Engineer: An arginine on one of the target's helices meets a pair of aspartates from the binder. The target is an MbtH domain protein from unclassified Hyphomicrobiales, and the design is a 76-residue minibinder.

Target: MSDLVQFLCKGDHPVEASSRHKTREALKERIADGHVQIKFTDTRGGTEIGVPVDRNRSDLRGIENDNGSAEIKLVGDLTLDYVPVTCFARIDLATLQGEGHLEVR

Starting binder: NEEFSKLFKKGDLYDIAKLAKKLYSKKYGVPDDFKVKSVYKNDEGQLIILFASKKGSPKQYTFIFDKNANLIEVKQ

Backbone model:
Amino acid sequence: MSDLVQFLCKGDHPVEASSRHKTREALKERIADGHVQIKFTDTRGGTEIGVPVDRNRSDLRGIENDNGSAEIKLVGDLTLDYVPVTCFARIDLATLQGEGHLEVR
Amino acid sequence: NEEFSKLFKKGDLYDIAKLAKKLYSKKYGVPDDFKVKSVYKNDEGQLIILFASKKGSPKQYTFIFDKNANLIEVKQ
Repeated sequence: MSDLVQFLCKGDHPVEASSRHKTREALKERIADGHVQIKFTDTRGGTEIGVPVDRNRSDLRGIENDNGSAEIKLVGDLTLDYVPVTCFARIDLATLQGEGHLEVR
Repeated sequence: NEEFSKLFKKGDLYDIAKLAKKLYSKKYGVPDDFKVKSVYKNDEGQLIILFASKKGSPKQYTFIFDKNANLIEVKQ
């Protein structure tokens, strides 16, 4: 199994919710489009993934309802290095940074 | 392609993958009903795009681009 996948499955890793403009508004647009770009920053060069937003498993109220919540919790399934995985990420809405990890499906 | 190179450097992964599909699908025989299933850049800067059908076909296509936006591999 990919060494990268094994590494990202162990513990929590620093992440950024990345987009071209790196703003809360841009993140909201990508959630509405159904795909959020997440970067794991503790790998060589970083690892950027496009995470399909699973609205049933995600908690998006902090960004969609503008209710003062400090974070969102993103969940989505993807394939990384031919390994089917689920990405879990908690993103601070003030910094667009947080923690995340992968789980093998 | 200048548009693809610019988007590769500055754009979001899903937008890059859609343009790659537009530019290369016909040449490599990727059917029109196949969609971007997965897109990522690995820790070496390579962009990997997986195309699959939502209609149950087991076929998948993988495009691999190097860090300079050159298509270096197509897998089926």

How do they fit together?

Analyst: That arginine is Arg30, and it forms salt bridges with binder Asp12 and Asp15. The binder's first strand pairs with a target strand, backbone to backbone, at target Glu48 and Gly50. All structures and outcomes here are computed, and none is measured. Each mutant is compared with the reference, the best design so far.

Engineer: What does K10I do? Binder Lys10, in the first helix, only grazes target Arg20.

Analyst: It is predicted to be neutral. Isoleucine grazes Arg20 too, so the lysine's charge seems to matter little.

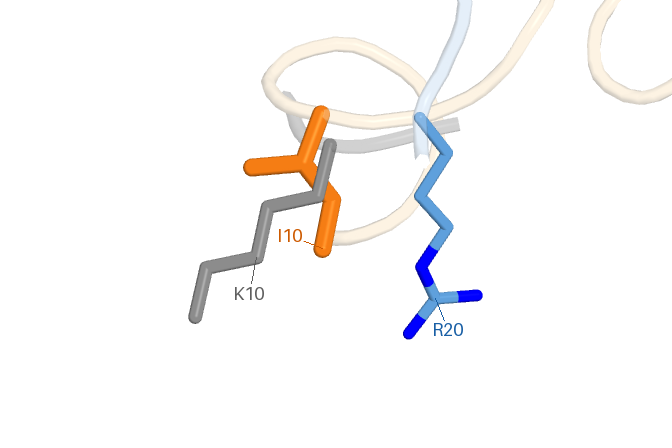
K10I beside target Arg20, with the old side chain gray, the new one orange and target residues blue. Dashes in these pictures mark polar contacts in a single prediction; the text goes by what most predictions agree on, which may be fewer bonds.

Engineer: And K41E? Binder Lys41, on the first strand, makes a backbone hydrogen bond with target Glu48.

Analyst: Computed binding goes down sharply, and the complex can't be placed with confidence. A negative charge beside Glu48 may be repelled, though there is no reliable structure to show it.

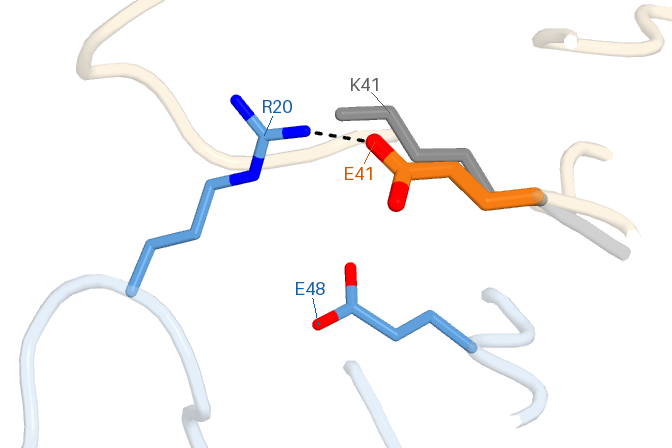
K41E with target Arg20 and Glu48.

Engineer: What about L13W? Binder Leu13, in the second helix, rests against target Gln37, Glu48 and Ile49, and its backbone hydrogen-bonds to Gln37.

Analyst: A large predicted loss, again with no dependable binding arrangement. Tryptophan is probably too bulky for the space leucine fills.

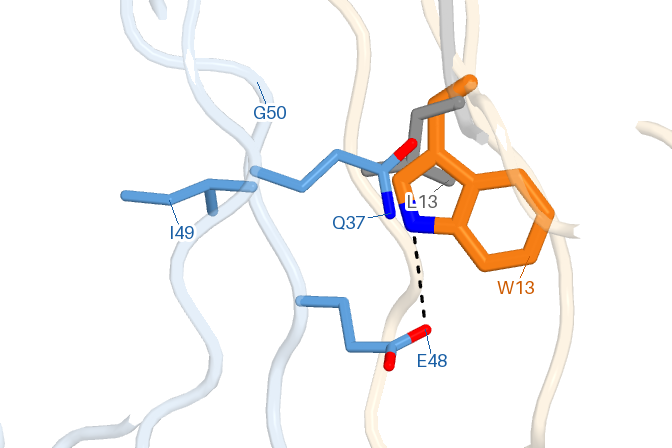
L13W with target Gln37, Glu48, Ile49 and Gly50.

Engineer: K10E puts an acid where the binder's lysine brushes target Arg20. How does it fare?

Analyst: It is about level by the score. Glu10 does form a salt bridge with Arg20, but at the interface's edge, competition from water may cancel the benefit.

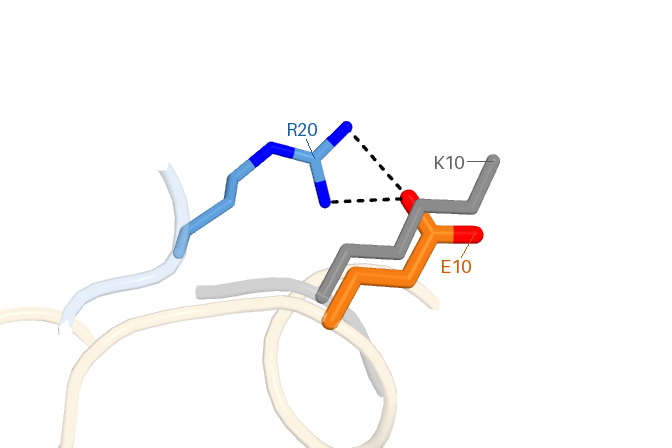
K10E with target Arg20.

Engineer: Binder Ile48, on the second strand, has no lasting contact with the target. What happens with I48W?

Analyst: The mutant is predicted to bind much more tightly and becomes the reference. Trp48 lies against target Tyr82, as binder Thr62 now does, while binder Lys75 loses its hydrogen bond to that tyrosine. The broad indole ring likely covers aromatic surface that isoleucine can't reach.

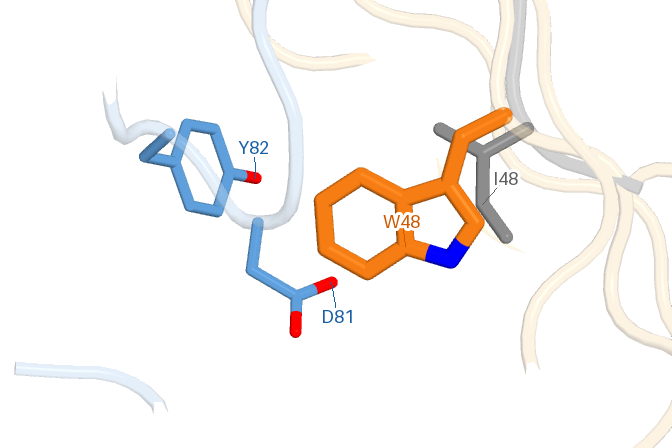
I48W with target Asp81 and Tyr82.

Engineer: How about K41L, at the binder lysine whose backbone pairs with target Glu48?

Analyst: It is far inferior by the score. Leucine keeps the backbone bond and even adds packing against Glu48, so the contacts don't explain the drop. Both replacements remove a positive charge near that glutamate, which suggests the charge matters.

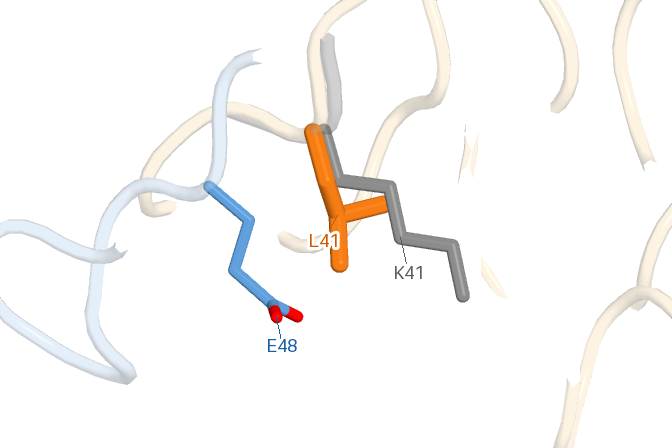
K41L with target Glu48.

Engineer: And K10D, a shorter acid for the binder lysine at the fringe of target Arg20?

Analyst: Computed binding hardly moves. Aspartate only skims Arg20. Elsewhere, binder Glu44 loses its salt bridge with target Arg44, at no evident cost.

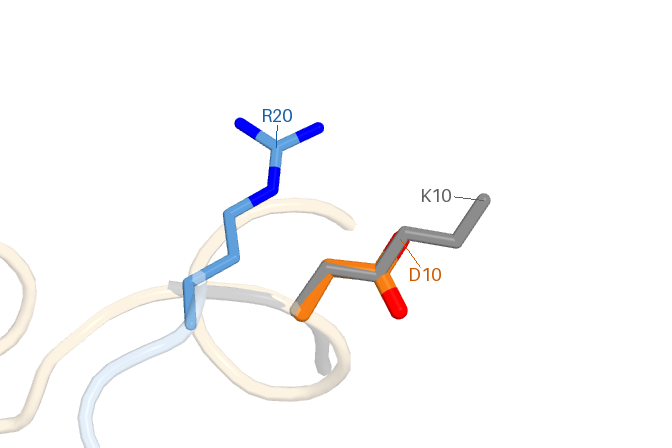
K10D with target Arg20.

Engineer: What does A20V do? Binder Ala20 sits in the second helix, with no consistent target contact.

Analyst: There is no clear predicted gain or loss. Valine doesn't engage the target either, which probably explains it, although binder Thr62 slips away from target Tyr82.

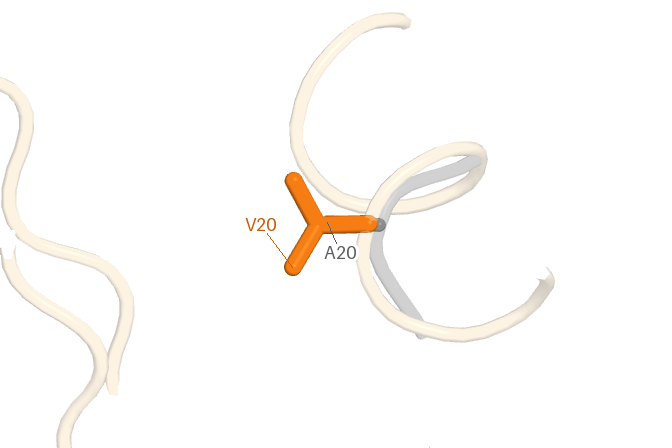
A20V, with no target residue close enough to draw.

Engineer: Binder Tyr40, on the first strand, packs against target Ile49 and Leu80 and hydrogen-bonds to Asp81, including its backbone. What does Y40F bring?

Analyst: A predicted gain, so it joins Trp48 in the reference. Phe40 keeps the contacts with Ile49 and Leu80 and trades the hydrogen bonds for packing against Asp81. Binder Trp48 now reaches Asp81 too, while the salt bridge from binder Glu44 to target Arg44 disappears. Perhaps the hydroxyl's bonds don't repay the cost of leaving water, and the rings settle better without it.

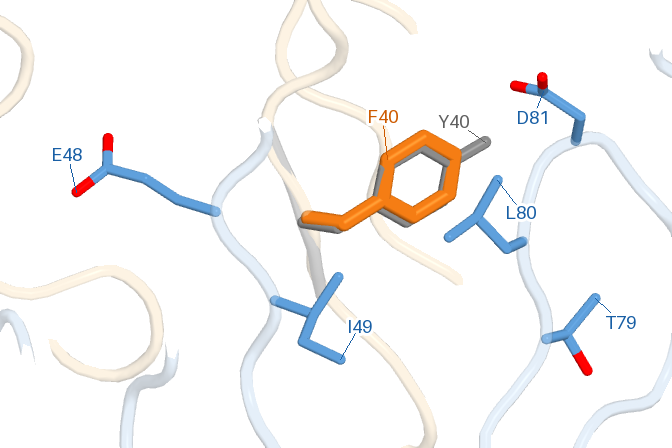
Y40F with target Glu48, Ile49, Thr79, Leu80 and Asp81.

Engineer: W48I restores the binder's original residue where tryptophan now covers target Asp81 and Tyr82. What follows?

Analyst: Computed binding falls steeply. Isoleucine makes no stable contact, and the return of binder Lys75's hydrogen bond to Tyr82 doesn't compensate. This supports the idea that the large ring matters, with either Tyr40 or Phe40 in the binder.

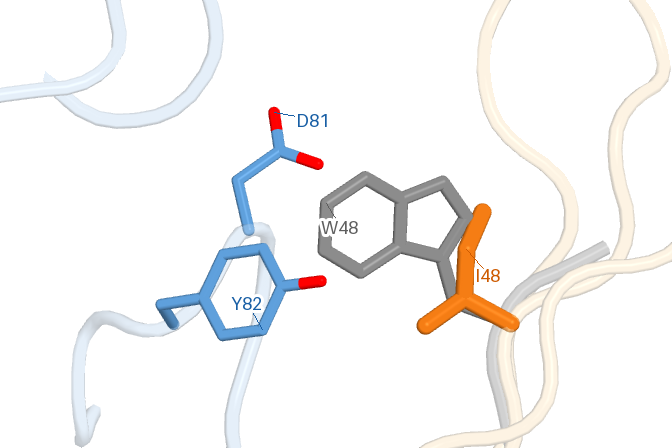
W48I with target Asp81 and Tyr82.

Engineer: And K37N? Binder Lys37, on the first strand, just brushes target Pro52.

Analyst: The swap is predicted to be neutral. Asparagine lightly touches Pro52 and Thr79, and binder Asp43 settles against target Arg44. These contacts seem too marginal to matter.

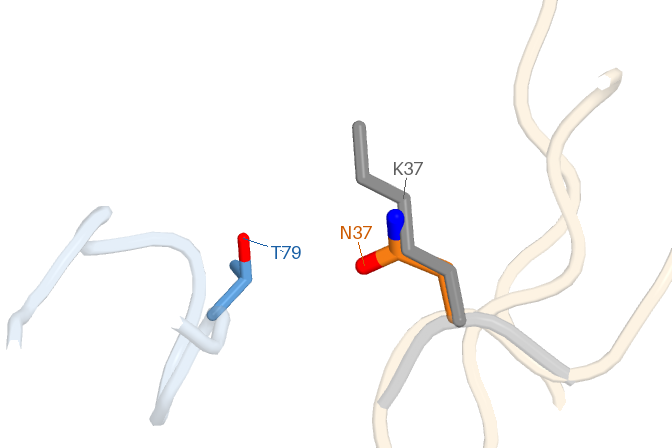
K37N with target Thr79.

Engineer: Binder Asp43, in a loop, makes glancing contact with target Leu4 and the stretch from Thr43 to Thr47. How does D43N do?

Analyst: It is predicted to bind more weakly, even though asparagine hydrogen-bonds to target Thr43 and Thr47. Losing a negative charge near target Arg44 may outweigh those bonds.

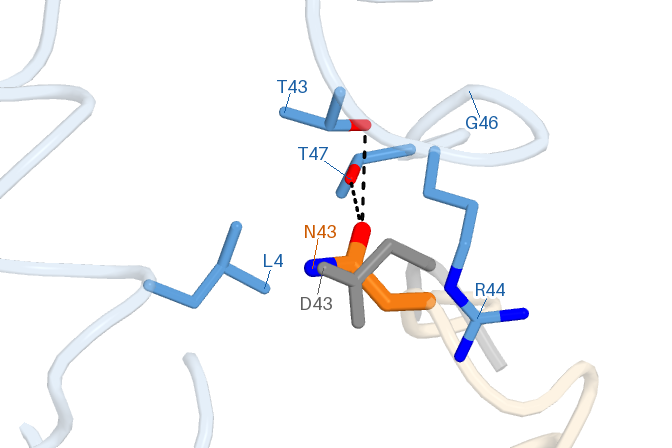
D43N with target Leu4, Thr43, Arg44, Gly46 and Thr47.

Engineer: What about F40E, where the binder's ring lies against target Ile49, Leu80 and Asp81?

Analyst: It is predicted to be strongly deleterious. Glutamate still meets Ile49 and Leu80 but not Asp81. Binder Ser38 loses its packing and hydrogen bond with target Thr79, while binder Asp43 picks up target Leu4. An acid is likely a poor match for a hydrophobic patch bordered by another acid.

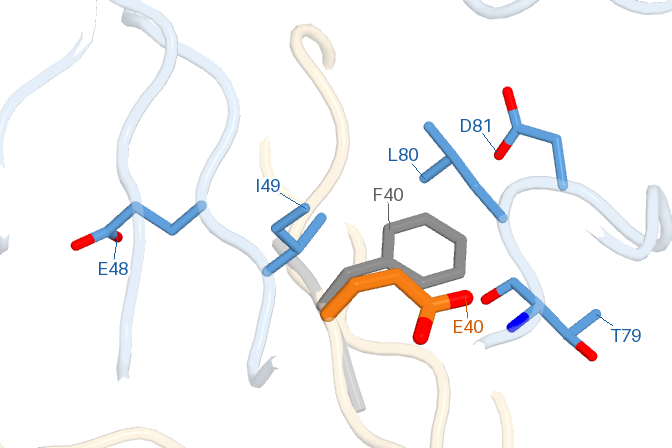
F40E with target Glu48, Ile49, Thr79, Leu80 and Asp81.

Engineer: Binder Thr62, on the third strand, rests against target Tyr82. What does T62W do?

Analyst: This mutant is superior by the score and takes over as the reference. Trp62 keeps the Tyr82 contact and extends to target Thr79, probably burying more surface than the small threonine can.

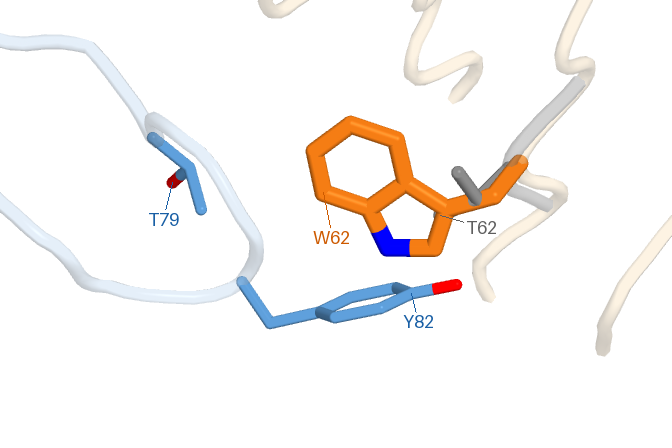
T62W with target Thr79 and Tyr82.

Engineer: And K10L, at the binder lysine that grazes target Arg20?

Analyst: Predicted binding is essentially unchanged. Leucine's contact with Arg20 is just as faint, as fits a peripheral position that accepts charged and nonpolar residues alike.

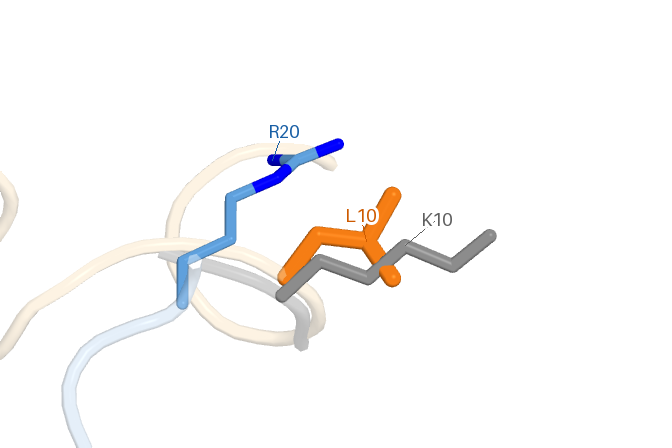
K10L with target Arg20.

Engineer: How does F40M fare? Binder Phe40 is still against target Ile49, Leu80 and Asp81.

Analyst: It is a predicted loss, though milder than with glutamate. Methionine keeps Ile49 and Leu80 but loses Asp81. Being hydrophobic seems insufficient, and a flat, rigid ring probably fits better than a flexible chain.

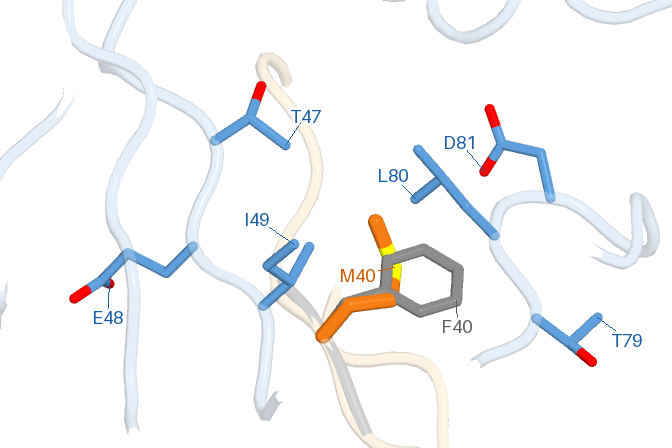
F40M with target Thr47, Glu48, Ile49, Thr79, Leu80 and Asp81.

Engineer: Which design comes out best overall?

Analyst: Y40F/I48W/T62W, which is far superior to the start by the score and has a confidently predicted interface.

Final binder: NEEFSKLFKKGDLYDIAKLAKKLYSKKYGVPDDFKVKSVFKNDEGQLWILFASKKGSPKQYWFIFDKNANLIEVKQ

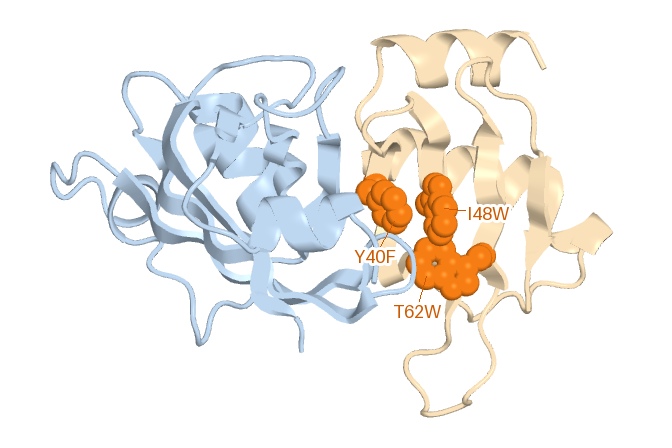
The final complex, with the target pale blue, the binder pale orange and side chains that differ from the start as orange spheres.

Engineer: So what does this target want from a binder?

Analyst: The predictions favor aromatic side chains over the target's stretch from Thr79 to Tyr82. Tryptophan at binder position 48 gives the largest predicted gain, and another at 62 adds to it, both meeting target Tyr82. At binder position 40, against target Ile49 and Leu80, phenylalanine is preferred to tyrosine, methionine and especially glutamate.

They also favor keeping binder Leu13 in its apparently snug space, Lys41 beside target Glu48, and Asp43 near target Arg44. The strand pairing and the salt bridges from binder Asp12 and Asp15 to target Arg30 persist in the final model, though no swap tests those aspartates. Binder positions 10, 20 and 37 tolerate the swaps tried.

By these predictions, avoid tryptophan's bulk at binder position 13, an acid at 40, and removing the charge at 41 or 43. An added hydrogen bond or salt bridge is not enough by itself to raise computed binding here.